Target, 2-iminobutanoate/2-iminopropanoate deaminase: MTTPPTTKTPLRTDGAPAPAHTFHQGVRKGPFVQVSGQGPQDPATGEYLFPGDVAAQTTRTLENVKAIVEASGATFDDVVMLRVYLTKREDFPVMNEAYGAFVAANSPSGVLPSRTTVFVGLPREEMLVEIDAFAVAD

Starting nanobody, numbered sequentially along its chain: EVQLVESGGGLVQAGGSLRLSCVASGITDGIIYMAWYRQPPGNERDWVATIVGEYTKYADSVKGRFTVSRDNAKNTLYLQMNSLEPEDTATYYCWDIKRRIWGQGTLVTVSS

Co-folded model of the target and the binder:
Amino acid sequence: MTTPPTTKTPLRTDGAPAPAHTFHQGVRKGPFVQVSGQGPQDPATGEYLFPGDVAAQTTRTLENVKAIVEASGATFDDVVMLRVYLTKREDFPVMNEAYGAFVAANSPSGVLPSRTTVFVGLPREEMLVEIDAFAVAD
Amino acid sequence: EVQLVESGGGLVQAGGSLRLSCVASGITDGIIYMAWYRQPPGNERDWVATIVGEYTKYADSVKGRFTVSRDNAKNTLYLQMNSLEPEDTATYYCWDIKRRIWGQGTLVTVSS
């Protein structure tokens, strides 16, 4: 008896911003879901929102990640890893509070994702934060 | 229904001070994640200050002059504005980050 092959499937939802032509919003292969790095963009217009306001940017960014996870058929509670990219060290405490509130509200199992936080340059001057995600679901 | 109502705006001379209030109604779990924005005449809304939990952040243009604070017992957000400049003239809005609700706005005019 053989297990069927797993197809690599692009993820697409109008609940998150349209991707650039060089990548998908995310990709699913079998139980594995990878969400491309998201920023604080409006899903409908693509406009970058909340200049200066890292708490609002964090919340908007995580909402975009959640929408893509859900488009895969998984839930946010299936997320095992979030990678947070910040442009300013001073933003860490405010980002962390907004992040914590979101993750707690969206992890009904009570088991939170693992996390890495790093400080980097980002492709848009107005971006204070970018977040990608890895989820595992059946 | 949740509503945010700003007050405390008015006309003030440059160098003066004002304290804005934002009262939240219809809330039972507090106003923990809040921000102030402002919209200068003929311009887009600009971020002013954020308070999340015990942490605060300010726009560079207001650092050292403005202070955001919160009284959760009264469901009230405050913005203390000192050393006001004509460039601070705007309609000021409070923003509930978690609930995504704007207030109605209060006008601040700083004369030179």
């Amino acid at each position: 008896m053989t297990t069927p092959p797993t197809t690599k499937t692009p993820l697409r939802t109008d609940g998150a911003p349209a991707p650039a032509h060089t990548f998908h919003q995310g990709v699913r292969k079998g139980p594995f879901v990878q969400v491309s790095g998201q920023g604080p963009q409006d899903p409908a217009t693509g406009e970058y929102l909340f200049p200066g306001d890292v708490a609002a940017q964090t919340t908007r960014t995580l909402e975009n990640v959640k929408a893509i996870v859900e488009a895969s058929g998984a839930t946010f509670d299936d997320v095992v890893m979030l990678r947070v990219y910040l442009t300013k060290r001073e933003d860490f405490p405010v980002m962390n509070e907004a992040y914590g509130a979101f993750v707690a509200a969206n992890s009904p199992s009570g088991v939170l994702p693992s996390r890495t936080t790093v400080f980097v340059g980002l492709p848009r001057e107005e971006m204070l934060v970018e977040i990608d995600a890895f989820a595992v679901a059946d | 229904e949740v509503q945010l109502v700003e007050s405390g705006g008015g006309l003030v001379q440059a160098g003066g001070s004002l304290r804005l209030s934002c009262v939240a109604s219809g809330i039972t779990d507090g106003i923990i994640y809040m921000a102030w924005y402002r919209q200068p005449p003929g311009n887009e809304r600009d971020w002013v200050a954020t308070i999340v939990g015990e942490y605060t952040k300010y726009a560079d243009s207001v650092k050292g002059r403005f202070t955001v604070s919160r009284d959760n017992a009264k469901n009230t957000l405050y913005l203390q504005m000192n050393s006001l400049e004509p460039e601070d003239t705007a309609t000021y809005y409070c923003w509930d980050i978690k609930r995504r609700i704007w207030g109605q706005g209060t006008l601040v005019t700083v004369s030179s």

All structures and binding effects described here are computed predictions, not experimental findings.

## Round 1: Positions 56 and 57

The binder takes two edits, Thr56 to Tyr and Lys57 to Phe. Thr56 only grazes target Val94, while Lys57 forms a salt bridge with target Asp91 and a hydrogen bond to the backbone of target Gly52.

Of the variant and its parent (the best design so far), the parent is predicted to be by far the better binder, and it stays. The variant has no reliable bound structure. Phenylalanine cannot replace lysine's polar contacts, a likely cost, though Tyr56 may contribute.

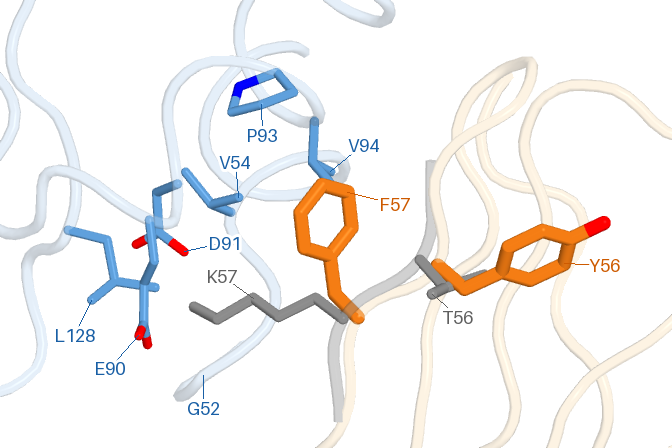
Thr56 to Tyr and Lys57 to Phe, overlaid on the parent's pose, with old side chains gray, new ones orange and target residues, including Gly52, Asp91 and Val94, blue. Dashes in these pictures mark polar contacts in a single prediction; the text goes by what most predictions agree on, which may be fewer bonds.

## Round 2: Position 98

Binder Lys98, which has no lasting target contact, changes to Ile. The prediction is a neutral change, so the parent remains. Ile98 merely brushes target Thr59 and Ala101, probably burying too little surface to matter.

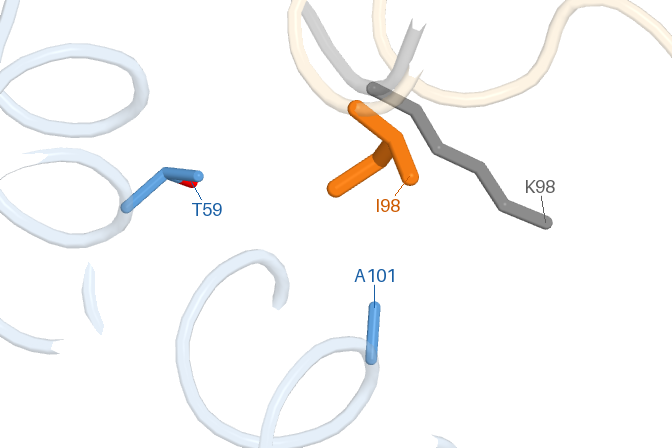
Lys98 to Ile, with target Thr59 and Ala101.

## Round 3: Position 97

Binder Ile97, resting against target Ala55 from CDR3, changes to Leu. The variant is predicted to associate more readily and becomes the parent. Leu97 keeps that contact and adds target Ala56 and Thr59. Leucine branches farther from the backbone, which may fit this surface better.

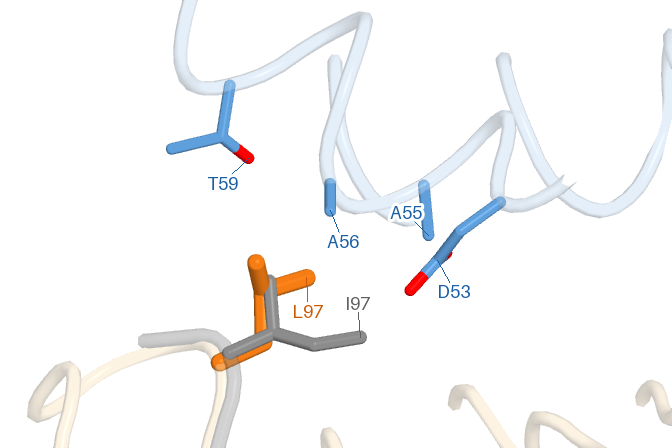
Ile97 to Leu, with target Ala55, Ala56 and Thr59.

## Round 4: Positions 55 and 97

The binder edits are Tyr55 to Leu and Leu97 to Val. Tyr55 lies against target Pro93 and Glu97, and Leu97 against target Ala55, Ala56 and Thr59.

The modelled interaction loses strength, and both edits are dropped. Leu55 keeps tyrosine's partners and adds target Val94, and binder Lys57 gains a salt bridge to target Glu90, but Val97 reaches only target Ala56. Either valine's shorter reach or the missing aromatic ring could be responsible.

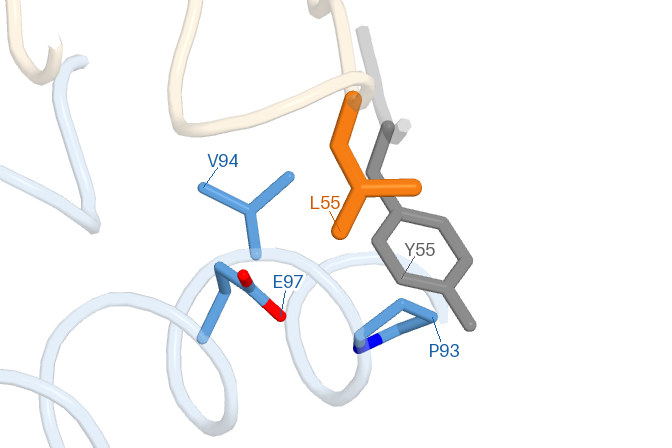
Tyr55 to Leu, with target Pro93, Val94 and Glu97.

## Round 5: Positions 50 and 53

In the binder's CDR2, Thr50 changes to Ile and Gly53 to Asp. Thr50 hydrogen-bonds to target Asp53, and Gly53 skims target Glu97.

This variant should bind far less avidly, by prediction, and is set aside. It cannot be placed on the target with confidence. Plausibly, isoleucine deprives one target carboxylate of a polar neighbour while the new aspartate repels another.

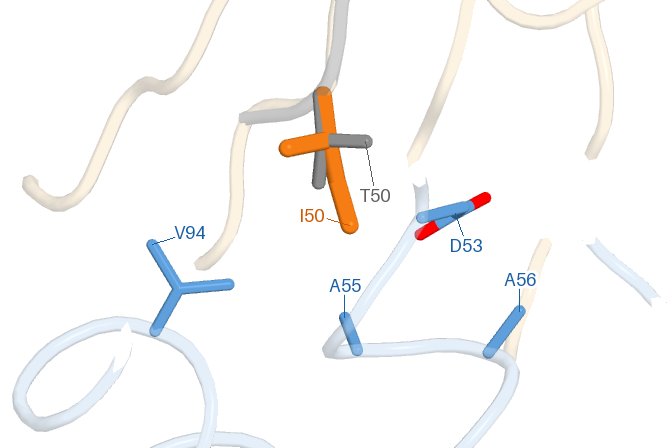
Thr50 to Ile, overlaid on the parent's pose beside target Asp53, Ala55 and Val94.

## Round 6: Position 55

Binder Tyr55, which covers target Pro93 and Glu97, changes to Asp. The variant is predicted to perform far worse than the parent, which is retained. No dependable pose emerges. The edit removes a broad packing surface and probably brings a repelling charge near target Glu97.

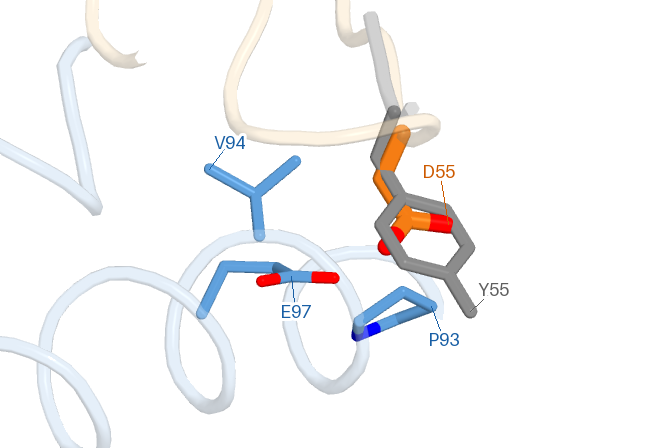
Tyr55 to Asp, with target Pro93, Val94 and Glu97.

## Round 7: Position 50

Binder Thr50, a hydrogen-bond partner of target Asp53, changes to Val. Of the two designs, the parent is the much better predicted binder and stays. The variant's placement is uncertain. Valine has nearly threonine's shape but lacks its hydroxyl, suggesting that a nonpolar group here suits the target's aspartate poorly, as in round 5.

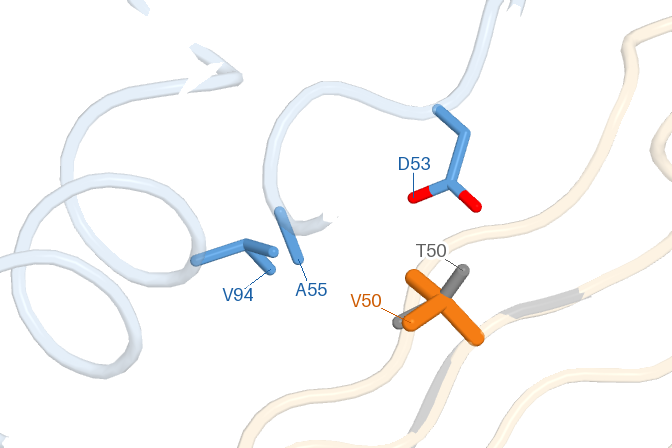
Thr50 to Val, overlaid on the parent's pose beside target Asp53, Ala55 and Val94.

## Round 8: Positions 52 and 97

The binder edits are Val52 to Leu and Leu97 to Val. Val52 nestles against target Val94 and Glu97, while Leu97 meets target Ala55, Ala56 and Thr59.

The computed result is a large setback, with no trustworthy pose, and neither edit is kept. Leu52 may crowd the target helix, although Val97 also featured in the loss of round 4.

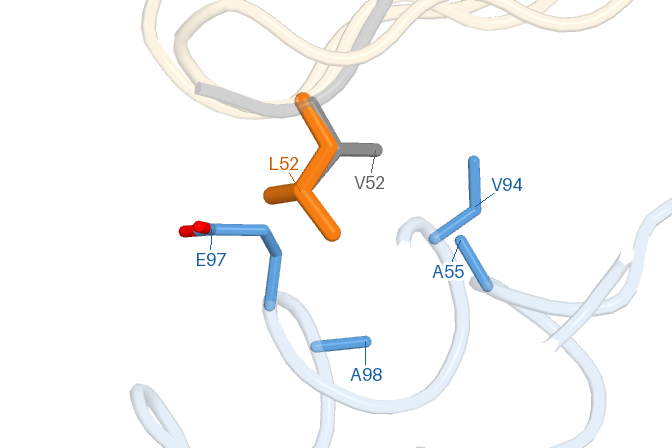
Val52 to Leu, overlaid on the parent's pose beside target Val94, Glu97 and Ala98.

## Round 9: Positions 33 and 53

Binder Tyr33, which touches target Ala101, changes to Phe, and binder Gly53, just within reach of target Glu97, changes to Lys.

The variant is expected to associate more readily and becomes the parent. Phe33 spreads across target Glu97, Ala98 and Ala101, while Lys53 lies along that glutamate and forms a salt bridge with it. A nonpolar ring suits the alanines and a positive charge suits the acid, so either edit could be helping.

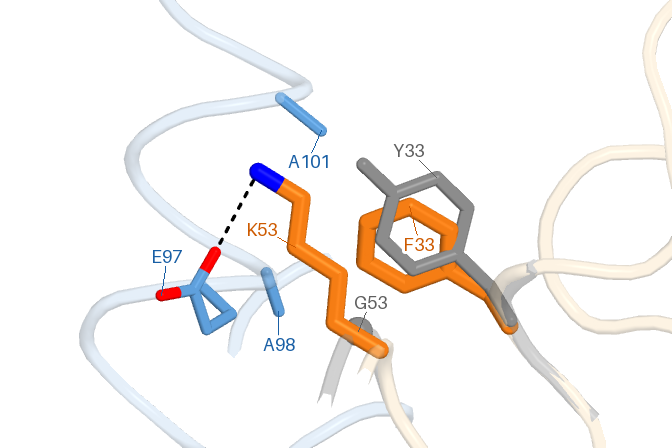
Tyr33 to Phe and Gly53 to Lys, with target Glu97, Ala98 and Ala101.

## Round 10: Positions 95 and 97

In the binder's CDR3, Trp95 changes to Pro and Leu97 to Ile. Trp95 makes only glancing contact with target Phe50, and Leu97 sits on target Ala55, Ala56 and Thr59.

The modelled interaction gains strength, and both edits carry forward. Pro95 has no steady partner, and Ile97 now meets target Phe50. Binder Phe33 trades target Ala101 for Ala55, binder Thr50 loses its hydrogen bond, and binder Lys57 stops packing against target Asp91 but keeps the salt bridge. These contacts do not explain the gain; proline may reshape the loop.

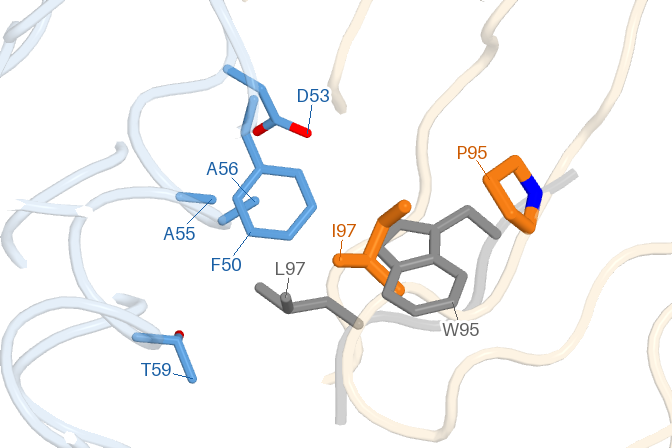
Trp95 to Pro and Leu97 to Ile, with target Phe50, Ala55, Ala56 and Thr59.

## Round 11: Position 31

Binder Ile31, touching target Glu97 and Ala101 from CDR1, changes to Pro. The variant is expected to bind about as avidly as the parent, which stays. Pro31 holds no lasting contact, so isoleucine's packing appears dispensable.

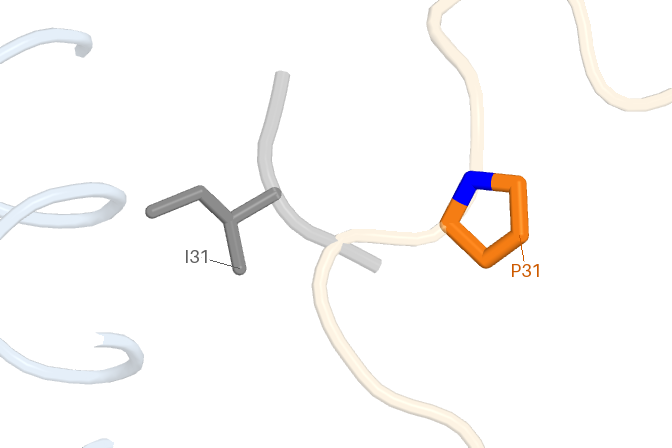
Ile31 to Pro, with the parent overlaid on the new pose and no target residue near enough to draw.

## Round 12: Positions 31 and 97

Binder Ile31, beside target Glu97 and Ala101, changes to Ser, and binder Ile97, against target Phe50, changes to Leu.

Predicted performance is on par with the parent, and neither edit is adopted. Ser31 loses steady contact, Leu97 retains target Phe50, and binder Thr50 regains its hydrogen bond to target Asp53. Leucine's earlier advantage may depend on the surrounding residues.

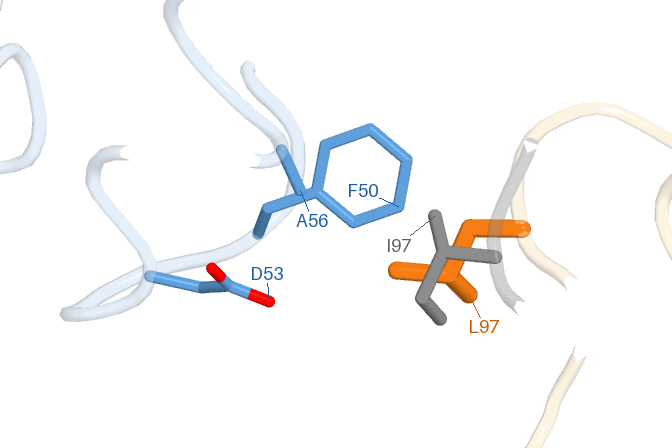
Ile97 to Leu, with target Phe50, Asp53 and Ala56.

## Round 13: Positions 57 and 100

The binder edits are Lys57 to Arg and Arg100 to Asn. Lys57 touches target Glu90 and pairs with target Asp91, near the like charge of target Lys88. Arg100 has no stable contact in this parent.

Of the two designs, the variant is the better predicted binder and becomes the parent. Arg57 preserves lysine's interactions and adds packing against target Asp91 and Val94. Asn100 stays unengaged, and binder Phe33 leaves target Ala55. Arginine's broad guanidinium group plausibly helps, but neither edit is tested alone.

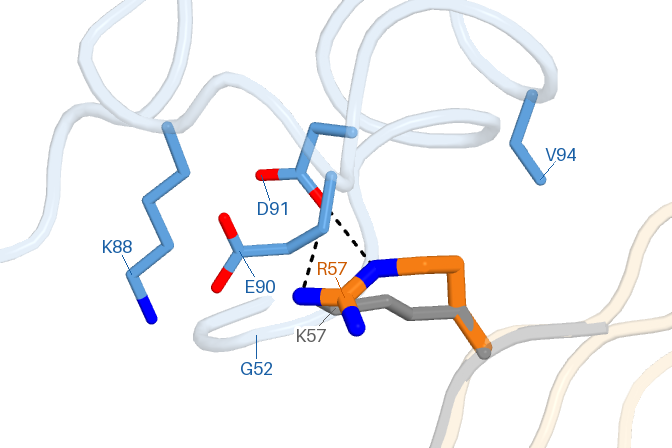
Lys57 to Arg, with target Lys88, Glu90, Asp91 and Val94.

## Round 14: Position 52

Binder Val52, seated on target Val94 and Glu97, changes to Met. The prediction is a large setback, so valine stays.

Met52 contacts target Ala55, Glu97 and Ala98. Binder Phe33 shifts from target Ala98 toward Ala55 and Ala56, and binder Lys53 loses both its packing and its salt bridge with target Glu97. Although binder Thr50 recovers its hydrogen bond, the longer side chain seems to displace useful neighbours.

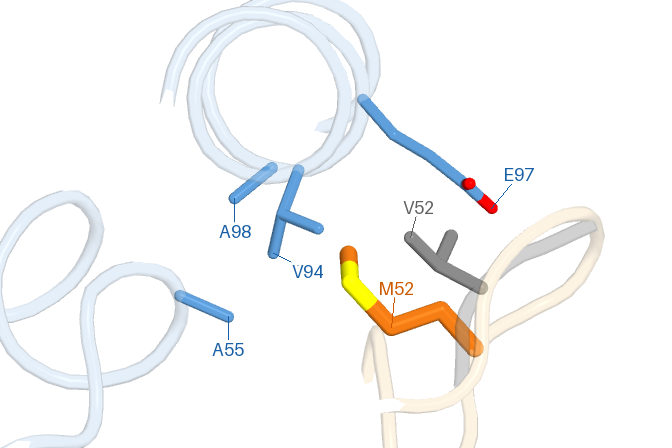
Val52 to Met, with target Ala55, Val94, Glu97 and Ala98.

## Round 15: Positions 52 and 97

Binder Val52, against target Val94 and Glu97, changes to Gln, and binder Ile97, against target Phe50, changes to Leu.

The variant is expected to bind far less avidly and is discarded. No convincing pose is found. Because Leu97 is tolerated in round 12, suspicion falls on Gln52, which, like leucine and methionine, is longer than valine.

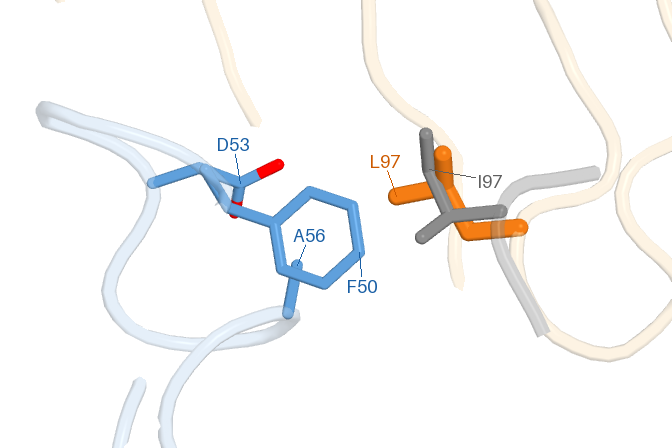
Ile97 to Leu, overlaid on the parent's pose beside target Phe50, Asp53 and Ala56.

## Round 16: Positions 53 and 55

The binder edits are Lys53 to Gly and Tyr55 to Phe. Lys53 forms a salt bridge with target Glu97, and Tyr55 leans on target Pro93 and Glu97.

The variant is predicted to associate less readily, so the parent stands. Phe55 keeps tyrosine's contacts and binder Phe33 gains target Ala55, but Gly53 makes no steady contact. The lost salt bridge is the likelier cause, though tyrosine's hydroxyl may also matter.

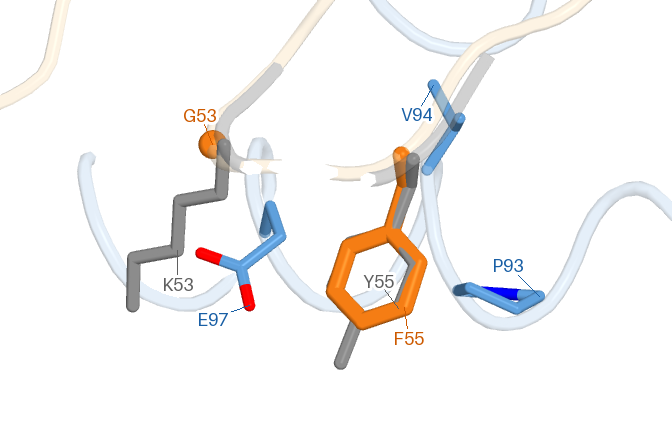
Lys53 to Gly and Tyr55 to Phe, with target Pro93, Val94 and Glu97.

## Round 17: Positions 33 and 57

The binder edits are Phe33 to Tyr and Arg57 to Ser. Phe33 covers target Glu97, Ala98 and Ala101. Arg57 lies against target Glu90, Asp91 and Val94, forming a salt bridge with the aspartate.

The modelled interaction loses strength, and the parent is kept. Tyr33 moves to target Ala55 and Ala56, Ser57 scarcely reaches target Val94, and binder Thr50 regains its hydrogen bond. Losing arginine's charge and reach is probably costly, as may be the ring's relocation.

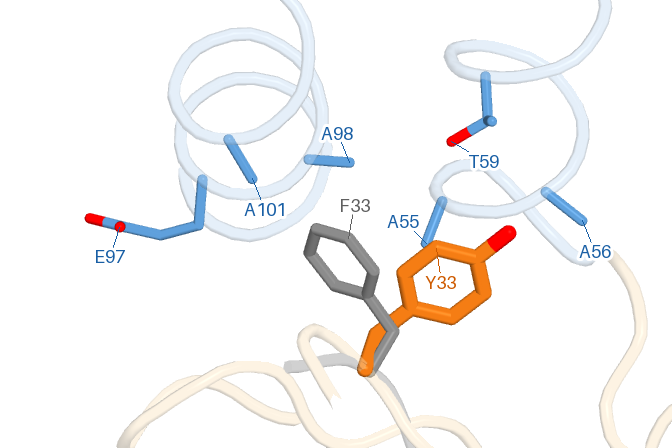
Phe33 to Tyr, with target Ala55, Ala56, Glu97, Ala98 and Ala101.

## What the predictions favor

The best design comes from round 13 and is predicted to bind far better than the start. It carries Tyr33 to Phe, Gly53 to Lys, Lys57 to Arg, Trp95 to Pro and Arg100 to Asn, with position 97 back at Ile.

Final sequence: EVQLVESGGGLVQAGGSLRLSCVASGITDGIIFMAWYRQPPGNERDWVATIVKEYTRYADSVKGRFTVSRDNAKNTLYLQMNSLEPEDTATYYCPDIKRNIWGQGTLVTVSS

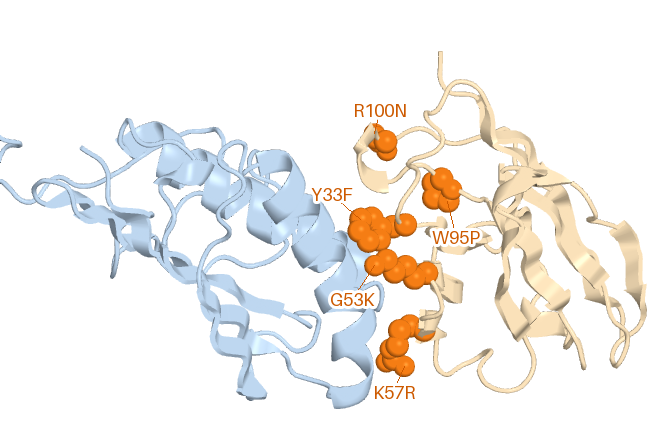
The final complex, with the target pale blue, the binder pale orange and side chains that differ from the start as orange spheres.

The predictions favor positive binder residues facing the target's acidic helix: Lys53 at target Glu97 and Arg57 at target Asp91. Along that helix they favor rings at binder positions 33 and 55 and a compact valine at 52. On the neighbouring target loop, binder Ile97 or Leu97 covers Phe50. The binder's unedited framework supplies Tyr37, hydrogen-bonded to target Asp53, and Trp47, against target Gly52 and Asp53.

Binder positions 31 and 98 appear tolerant. The changes to avoid, by these predictions, are longer side chains at 52, nonpolar replacements for Thr50, acidic residues near target Glu97, and probably any loss of positive charge at 53 or 57.